An arginine on one of the target's helices gives this site its character: a positive charge set among small and oily neighbours. The target is a helix-turn-helix protein from Gammaproteobacteria, and the binder is a nanobody. Structures and outcomes alike are computed: a model's own estimate of the interface settles each verdict, and no assay has been run.

Target sequence: MTRNMNTPVARWRARMGLSQRAAAEALGMALSSYQDQERGINRQTGQPIRTPLTLLLACAAIERGIAPVE
Starting nanobody: QVQLQESGGGLVQAGSSLRLACAATGSTSGLSARGWYRQAPGKQRGMVAIIRKDGITLYADSVKGRFTISRDNAKNTVYLQMNSLKPEDTATYYCHAVLLSGSGYGGDFYDYWGQGTQVTVSS

Here is the predicted structure of the unmutated complex.
Amino acid sequence: MTRNMNTPVARWRARMGLSQRAAAEALGMALSSYQDQERGINRQTGQPIRTPLTLLLACAAIERGIAPVE
Amino acid sequence: QVQLQESGGGLVQAGSSLRLACAATGSTSGLSARGWYRQAPGKQRGMVAIIRKDGITLYADSVKGRFTISRDNAKNTVYLQMNSLKPEDTATYYCHAVLLSGSGYGGDFYDYWGQGTQVTVSS
């Protein structure tokens, strides 16, 4: 396990320039849940987190300015 | 190890303009998007303006049409031109940057914040 994971979510936030709080708000996530995903490790269990496909697609949609479906 | 230094804050009357600057120094080759956030007393720090590496800009609705973010890559500096200032723009303004070192999952990821510069707009 790497000490500092450069996860897909971390790379996305870096491209967007959002603070962690702003990123969590944009994704509709609790801040602590967002931070776990960005870090790539569940803080409670110490286990690696695999980034869900749905989260990756949400990040891509936000980056491209695509509104949520109704 | 990146240092962000803001400048250009001050006390001005409503309707005035100010230009903030944020110079980045140190190991800056991994910096990506740059931005400005602000925090008024009793409020959370909120996004004001972002400029992405690809040049796309984002603005809070409250500042659209009045504020413009720009950058000078040669000076490693980002600017916030603030026109038609209102008392509600009064806040501490912080510059923000994210650094990625390396690529893929094996790299490091860091946020950097400046110490803040006060903007006070009197009516």

Numbering simply counts along each chain. The arginine is the target's Arg13, and the binder's Asp111, in CDR3, forms a salt bridge with it. Nearby in CDR3, Phe109 packs on the target's Ala10, Ala14 and Glu38, while Val98 and Leu100 pack on Ala14. From CDR2, Ile50 covers the target's Gly17 and Leu18, and Arg52 lies on Arg15 and Met16 while hydrogen-bonding to the backbone of Glu63. In the framework, Tyr37 hydrogen-bonds to the backbone of Gly17 and Ser19. Each step below alters the working design, the best one so far.

What does a positive charge do in CDR3 through Tyr105→Lys, where the tyrosine only grazes the target's Asn6? The replacement comes out ahead in the prediction, so Lys105 joins the working design. The lysine now packs on the target's Arg11, although Ser32 loses its hydrogen bond to the backbone of Ala14. Like charges do not attract, so any help from this contact probably comes from the lysine's long carbon chain.

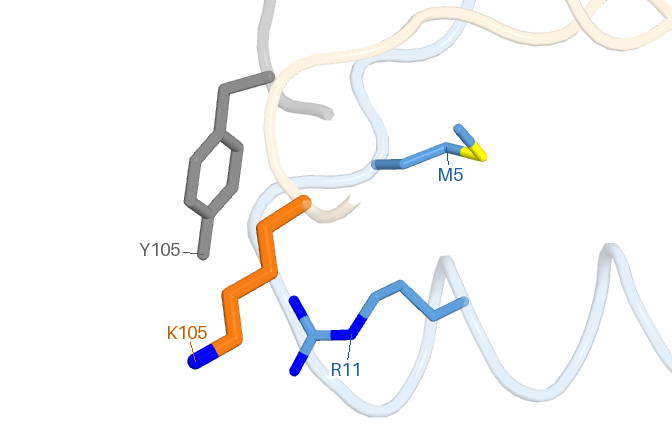
Tyr105→Lys, with the old side chain gray, the new one orange and the target's Met5 and Arg11 blue; the old binder is laid onto the new pose. Dashes in these pictures mark polar contacts in a single prediction; the text follows the consensus of the predictions, so the two can differ.

Can CDR2 gain from Lys53→Ser together with Ile56→Tyr, when neither old residue holds a steady contact? The pair comes out far behind, and the working design stays as it was. Neither new side chain finds a steady contact either. Around them, Tyr37 loses its hydrogen bond to Gly17, Ile50 its packing on Gly17, and Arg52 its hydrogen bond to Glu63; Val98 gains packing on Gly17. The losses among the neighbours may explain the result, but the pair alone cannot show which replacement matters.

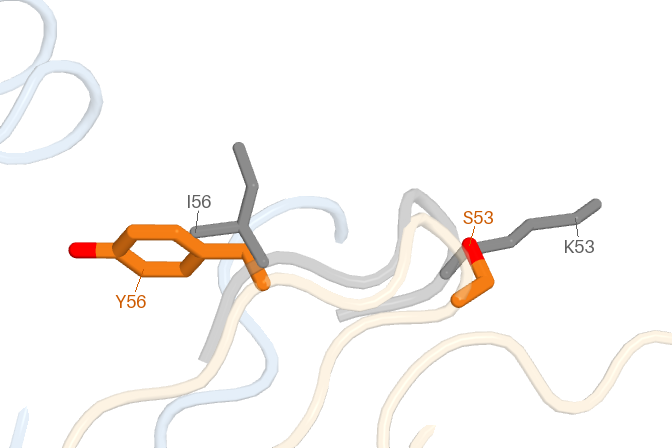
Lys53→Ser and Ile56→Tyr, with no target residue close enough to be drawn.

How much does the CDR3 tip depend on its present residues? Take Gly107→Asn with Asp108→Pro. Gly107 shares a backbone-to-backbone hydrogen bond with the target's Met5, and Asp108 packs on Thr2. The pair is computed to be unfavorable, and is not kept. Both contacts vanish, the binder shifts on the target, and Arg52 loses its hydrogen bond to Glu63. Losing these polar links is a likely cause, though the two replacements cannot be separated.

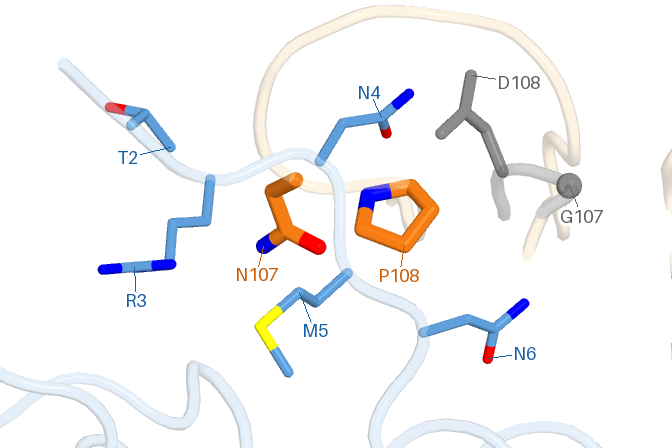
Gly107→Asn and Asp108→Pro, near the target's Thr2, Arg3, Asn4, Met5 and Asn6.

Could aromatic rings serve in two central CDR3 positions, through Val98→Tyr and Asp111→Tyr? The valine packs on the target's Ala14; the aspartate holds the salt bridge with Arg13. This pair falls far behind in the prediction, and the working design is unchanged. The model settles on no trustworthy placement, so new contacts cannot be read. One plausible factor is that tyrosine has no negative charge to offer Arg13, but the larger ring at 98 changed at the same time.

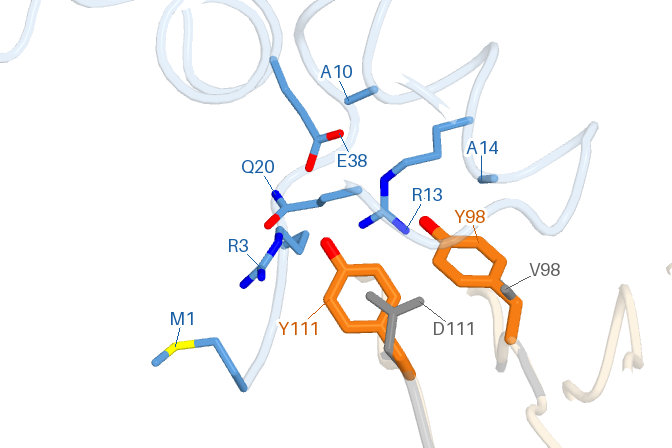
Val98→Tyr and Asp111→Tyr, laid onto the earlier design's pose, with the target's Met1, Arg3, Ala10, Arg13, Ala14, Gln20 and Glu38.

What if Gly107 alone gains an oily side chain, Gly107→Leu? The glycine's part is its backbone hydrogen bond with Met5. The replacement is computed to be strongly unfavorable, and glycine stays. Yet Leu107 keeps that same bond, so the contacts do not explain the drop. Perhaps the added bulk is hard to accommodate where glycine has no side chain.

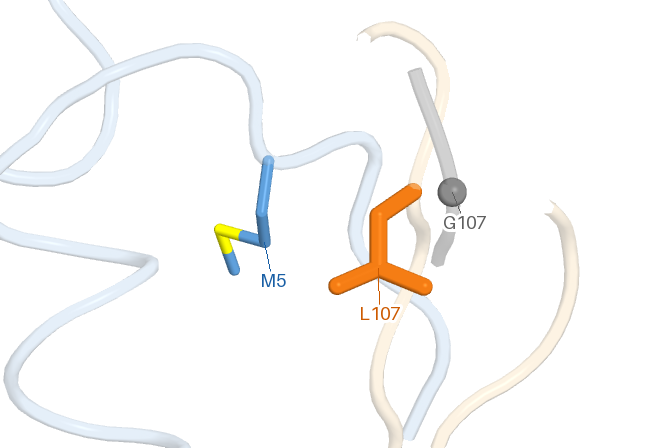
Gly107→Leu, beside the target's Met5.

What does Ile56→Tyr do in CDR2 by itself, with Lys53 left in place? The isoleucine has no steady contact to lose. Even so, the single replacement comes out far behind and is set aside, which shows that it is enough for a large loss without any change at 53. Tyr56 merely brushes the target's Gly65, while Val98 gains packing on Gly17 and Ile50 loses it. So little contact probably repays little of the cost of placing a large ring, though the contacts leave much unexplained.

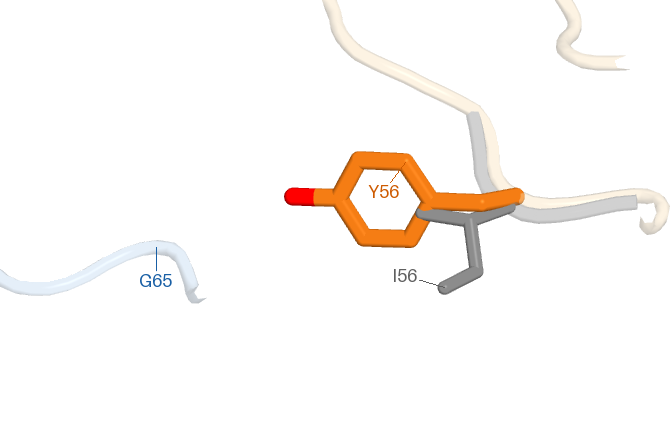
Ile56→Tyr, beside the target's Gly65.

Next, can small polar residues stand in at two sites, through Ala33→Thr in CDR1 and Asp108→Ser in CDR3? Ala33 lightly touches the target's Ala14, Arg15, Met16 and Gly17, and Asp108 packs on Thr2. The prediction puts the pair far behind, so neither is adopted. No reliable pose emerges to show new contacts. Threonine's extra bulk against that close stretch of helix and loop is one possible reason, but the pair leaves the blame unassigned.

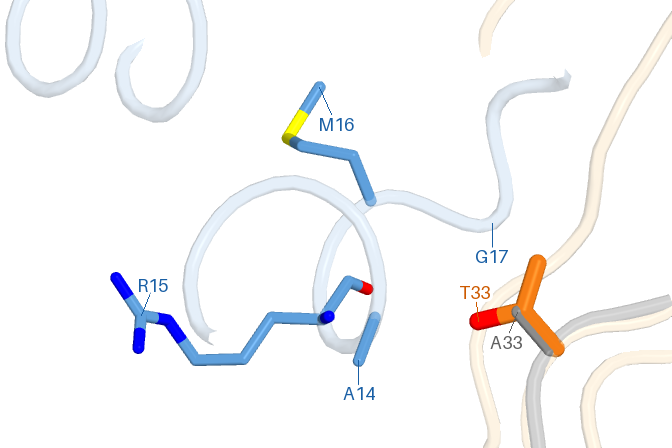
Ala33→Thr, laid onto the earlier design's pose, with the target's Ala14, Arg15, Met16 and Gly17.

Suppose Asp108→Ser comes instead with Leu58→Ile in CDR2. Leu58 lightly touches the target's Met16, and Asp108 packs on Thr2. Now the result comes out ahead, and the working design takes on both Ile58 and Ser108. Ile58 keeps the same light touch on Met16, while Ser108 lies loosely against Thr2, Arg3, Asn4 and Met5. A small polar side chain plausibly suits this mixed, partly polar stretch, but the gain belongs to the pair.

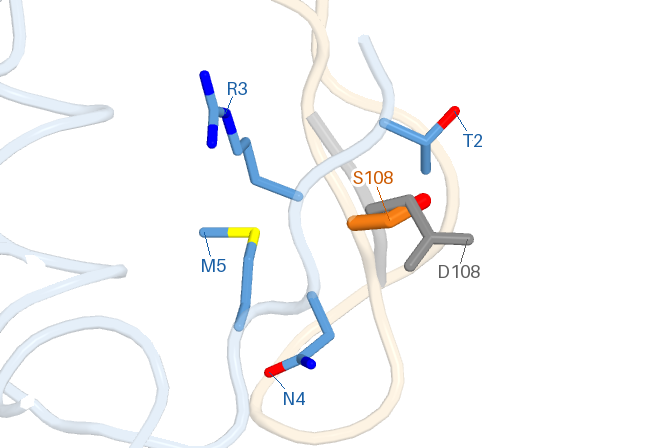
Asp108→Ser, near the target's Thr2, Arg3, Asn4 and Met5.

Does Ile56→Tyr fare any differently in this changed design, when joined by Asp111→Glu? Ile56 still lacks a steady contact, and Asp111 now bridges to both Arg3 and Arg13 of the target. The pair is computed to be favorable, and Tyr56 and Glu111 are carried forward. Glu111 keeps both salt bridges and adds a backbone-to-backbone hydrogen bond with Met1. Tyr56 lightly touches Glu63, Arg64 and Gly65, and His96 gains a hydrogen bond to the backbone of Gly17. Keeping the negative charge between two arginines likely helps; how much each replacement contributes is unknown.

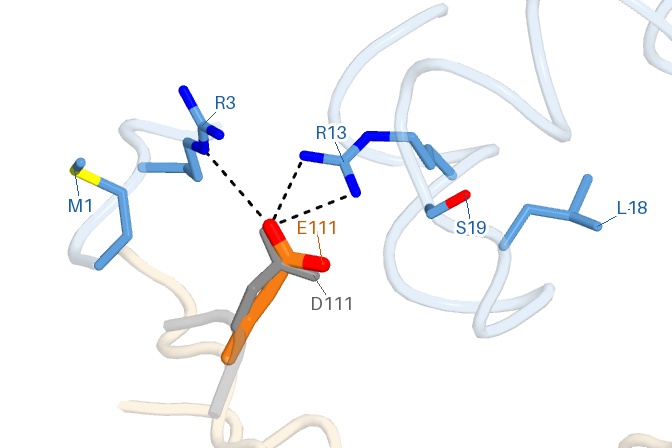
Asp111→Glu, with the target's Met1, Arg3, Arg13, Leu18 and Ser19.

Are those new contacts worth keeping? Tyr56→Asn and His96→Ser test both at once, removing the tyrosine's light touches on Glu63, Arg64 and Gly65 and the histidine's hydrogen bond to Gly17. The outcome is far behind, and both older residues remain. Neither newcomer makes a steady contact, and packing disappears elsewhere: Ile50 from Gly17, Val98 from Ala14, Trp113 from Ser19. This broad loss of contact fits the result, without saying which replacement began it.

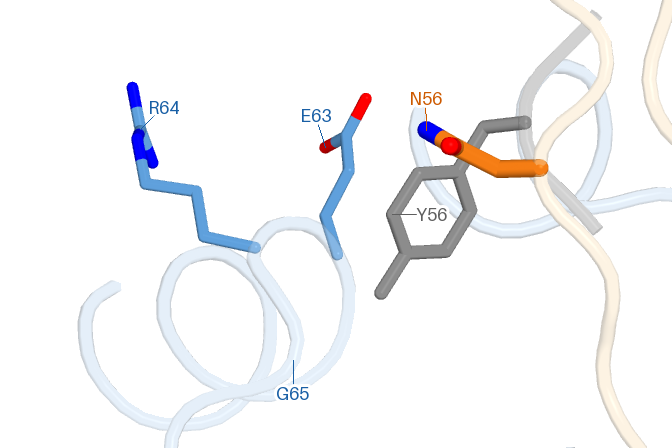
Tyr56→Asn, near the target's Glu63, Arg64 and Gly65.

How precisely must the oily part of CDR3 be filled? Consider Leu100→Ala with Phe109→Trp. Leu100 lightly touches the target's Met5 and Ala14. Phe109 packs on Arg3, Met5, Ala10, Arg13 and Ala14, and its backbone hydrogen-bonds with that of Arg3. In the prediction this pair lands far behind, so the working design keeps leucine and phenylalanine. With no dependable pose, the new contacts are unknown. One side chain shrinks while the other grows, so a poorer fit is a reasonable guess, shared between them.

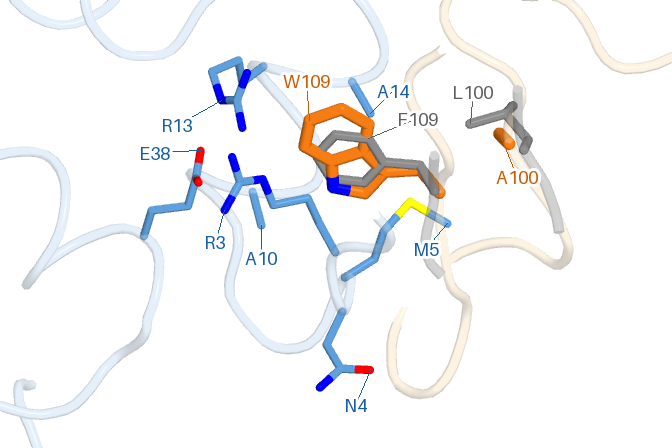
Leu100→Ala and Phe109→Trp, with the target's Arg3, Asn4, Met5, Ala10, Arg13, Ala14 and Glu38.

What follows if Tyr56→Ile restores the old CDR2 residue while Ser108→Glu brings a negative charge to CDR3? Tyr56 grazes Glu63, Arg64 and Gly65; Ser108 grazes Thr2, Arg3, Asn4 and Met5. The two together are computed to be neither favorable nor unfavorable, and the working design is left alone. Ile56 loses the tyrosine's touches, while Glu108 packs on Thr2. A small loss and a small gain may offset each other, though the pair cannot prove it.

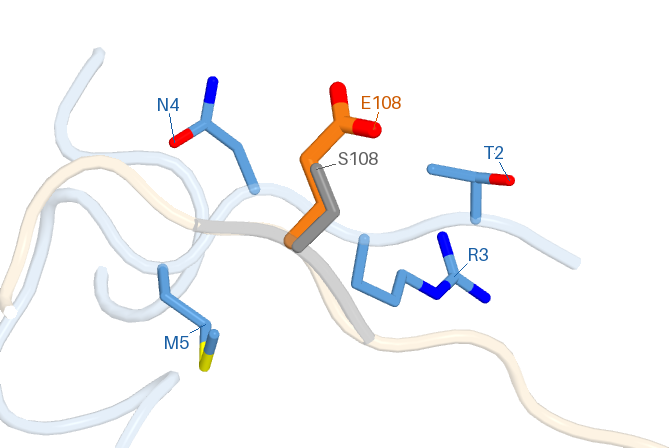
Ser108→Glu, near the target's Thr2, Arg3, Asn4 and Met5.

Can CDR3 be trimmed at one point and charged at another, with Leu100→Val and Tyr110→Lys? Leu100 lightly touches Met5 and Ala14, and Tyr110 packs on Thr2. The pair comes out ahead, putting Val100 and Lys110 into the working design. Val100 packs on Met5, and Lys110 still packs on Thr2, although Glu111 loses its backbone hydrogen bond with Met1. The firmer oily contact between valine and methionine is a likely help, but credit stays with the pair.

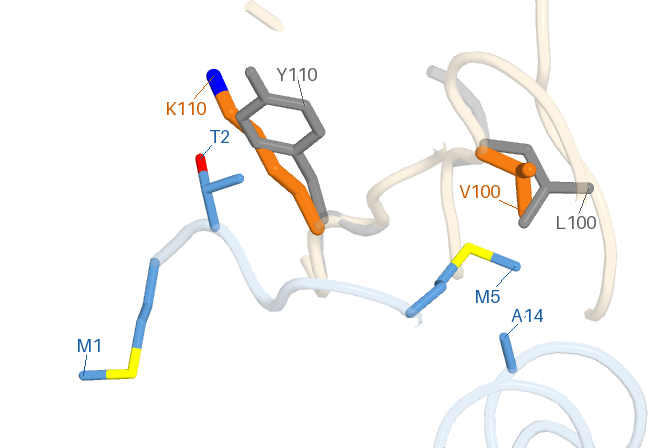
Leu100→Val and Tyr110→Lys, with the target's Met1, Thr2, Met5 and Ala14.

How does the interface respond to Arg52→His in CDR2 with Glu111→Tyr in CDR3? Arg52 packs on the target's Met16 and hydrogen-bonds to the backbone of Glu63, while Glu111 bridges to Arg3 and Arg13. The replacements are computed to be strongly unfavorable, and neither is kept. The model gives no pose firm enough to read. Losing the negative charge facing two arginines is a probable factor, but the change at 52 may contribute too.

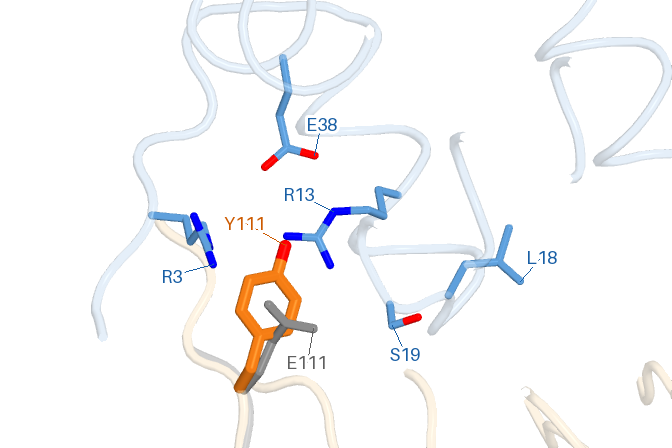
Glu111→Tyr, laid onto the earlier design's pose, with the target's Arg3, Arg13, Leu18, Ser19 and Glu38.

Does a larger side chain help at the CDR3 tip? Ser108→His tests this alone, where serine lies lightly against Thr2, Arg3, Asn4 and Met5. The prediction calls it level with the working design, which keeps serine. His108 packs more firmly on Thr2, Arg3 and Asn4, yet earns no advantage. Perhaps this added contact is worth little, or is paid for in ways the contacts do not show.

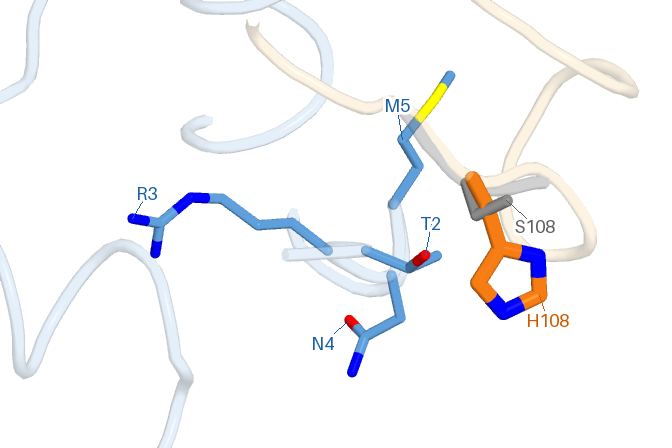
Ser108→His, near the target's Thr2, Arg3, Asn4 and Met5.

What becomes of two neighbouring charges under Lys110→Thr and Glu111→Trp? Lys110 packs on Thr2, and Glu111 holds the salt bridges with Arg3 and Arg13. This step comes out far behind, leaving both charged residues in place. Again no convincing pose is available. Tryptophan cannot replace the glutamate's negative charge, which probably matters, though the shorter threonine may also play a part.

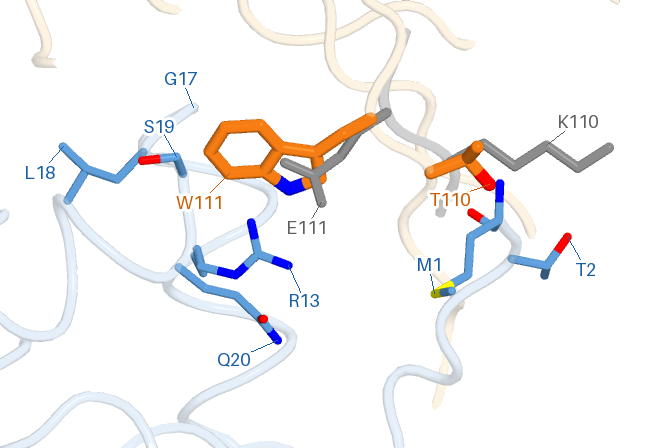
Lys110→Thr and Glu111→Trp, laid onto the earlier design's pose, with the target's Met1, Thr2, Arg13, Gly17, Leu18, Ser19 and Gln20.

And if the central pair changes character, with Phe109→Asn and Glu111→Ile? Phe109 packs on Arg3, Met5, Ala10, Arg13 and Ala14, with a backbone hydrogen bond to Arg3, and Glu111 bridges to Arg3 and Arg13. The prediction places the pair far behind, and the working design stands. Its contacts cannot be read with confidence. An aromatic ring gives way to a small polar group and a charge to an oily one, so a mismatch at either site, or both, is likely.

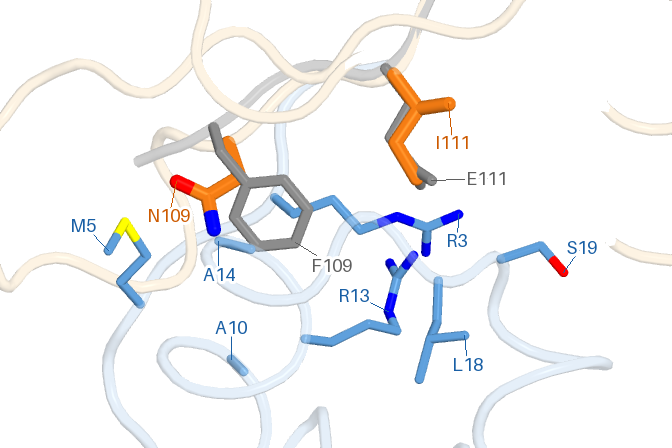
Phe109→Asn and Glu111→Ile, laid onto the earlier design's pose, with the target's Arg3, Met5, Ala10, Arg13, Ala14, Leu18 and Ser19.

The best design overall is therefore the one holding Tyr56, Ile58, Lys105, Ser108 and Glu111 along with Val100 and Lys110. It is computed to be far ahead of the starting nanobody, with a confidently predicted interface.

Final nanobody: QVQLQESGGGLVQAGSSLRLACAATGSTSGLSARGWYRQAPGKQRGMVAIIRKDGYTIYADSVKGRFTISRDNAKNTVYLQMNSLKPEDTATYYCHAVLVSGSGKGGSFKEYWGQGTQVTVSS

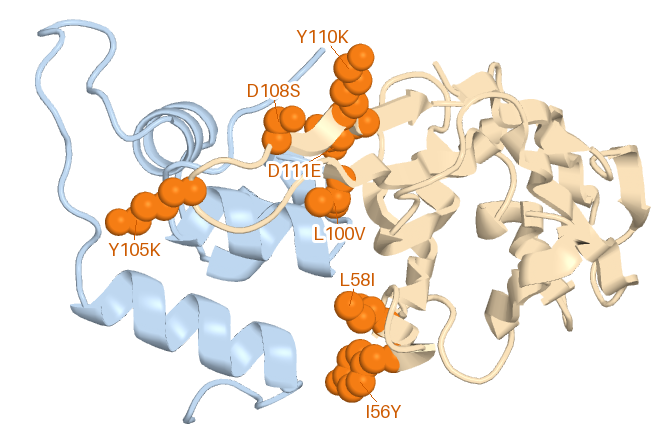
The whole final complex, target pale blue and binder pale orange, with the side chains that differ from the start as orange spheres.

What does this target want from a binder? The predictions favor an acid at 111, facing the target's Arg3 and Arg13. Aspartate and glutamate both make the salt bridge, while tyrosine, tryptophan and isoleucine all fall far behind, though always beside a second replacement. At 109 they favor phenylalanine over the tryptophan and asparagine tried, again only in pairs. Position 100 appears to suit a mid-sized oily residue, with valine packing on Met5.

Glycine is the safest choice at 107: leucine alone is strongly unfavorable, even with the backbone bond to Met5 intact. Position 108 is more forgiving, with serine and histidine level, but proline there belongs to a losing pair. Lysine is favored at 105, and works at 110 in company with Val100. Tyr56 depends on its surroundings, failing alone in an earlier design and succeeding later beside Glu111.

Arg52, His96 and Val98 carry useful contacts, and disturbing them has coincided with large losses, never in isolation. Tyr37, Gln44, Ile50 and Trp113 also touch the target but are never varied, so their worth is inferred from contact alone. Above all, the predictions advise against removing the negative charge at 111, adding bulk at 107, or disturbing the aromatic packing at 109.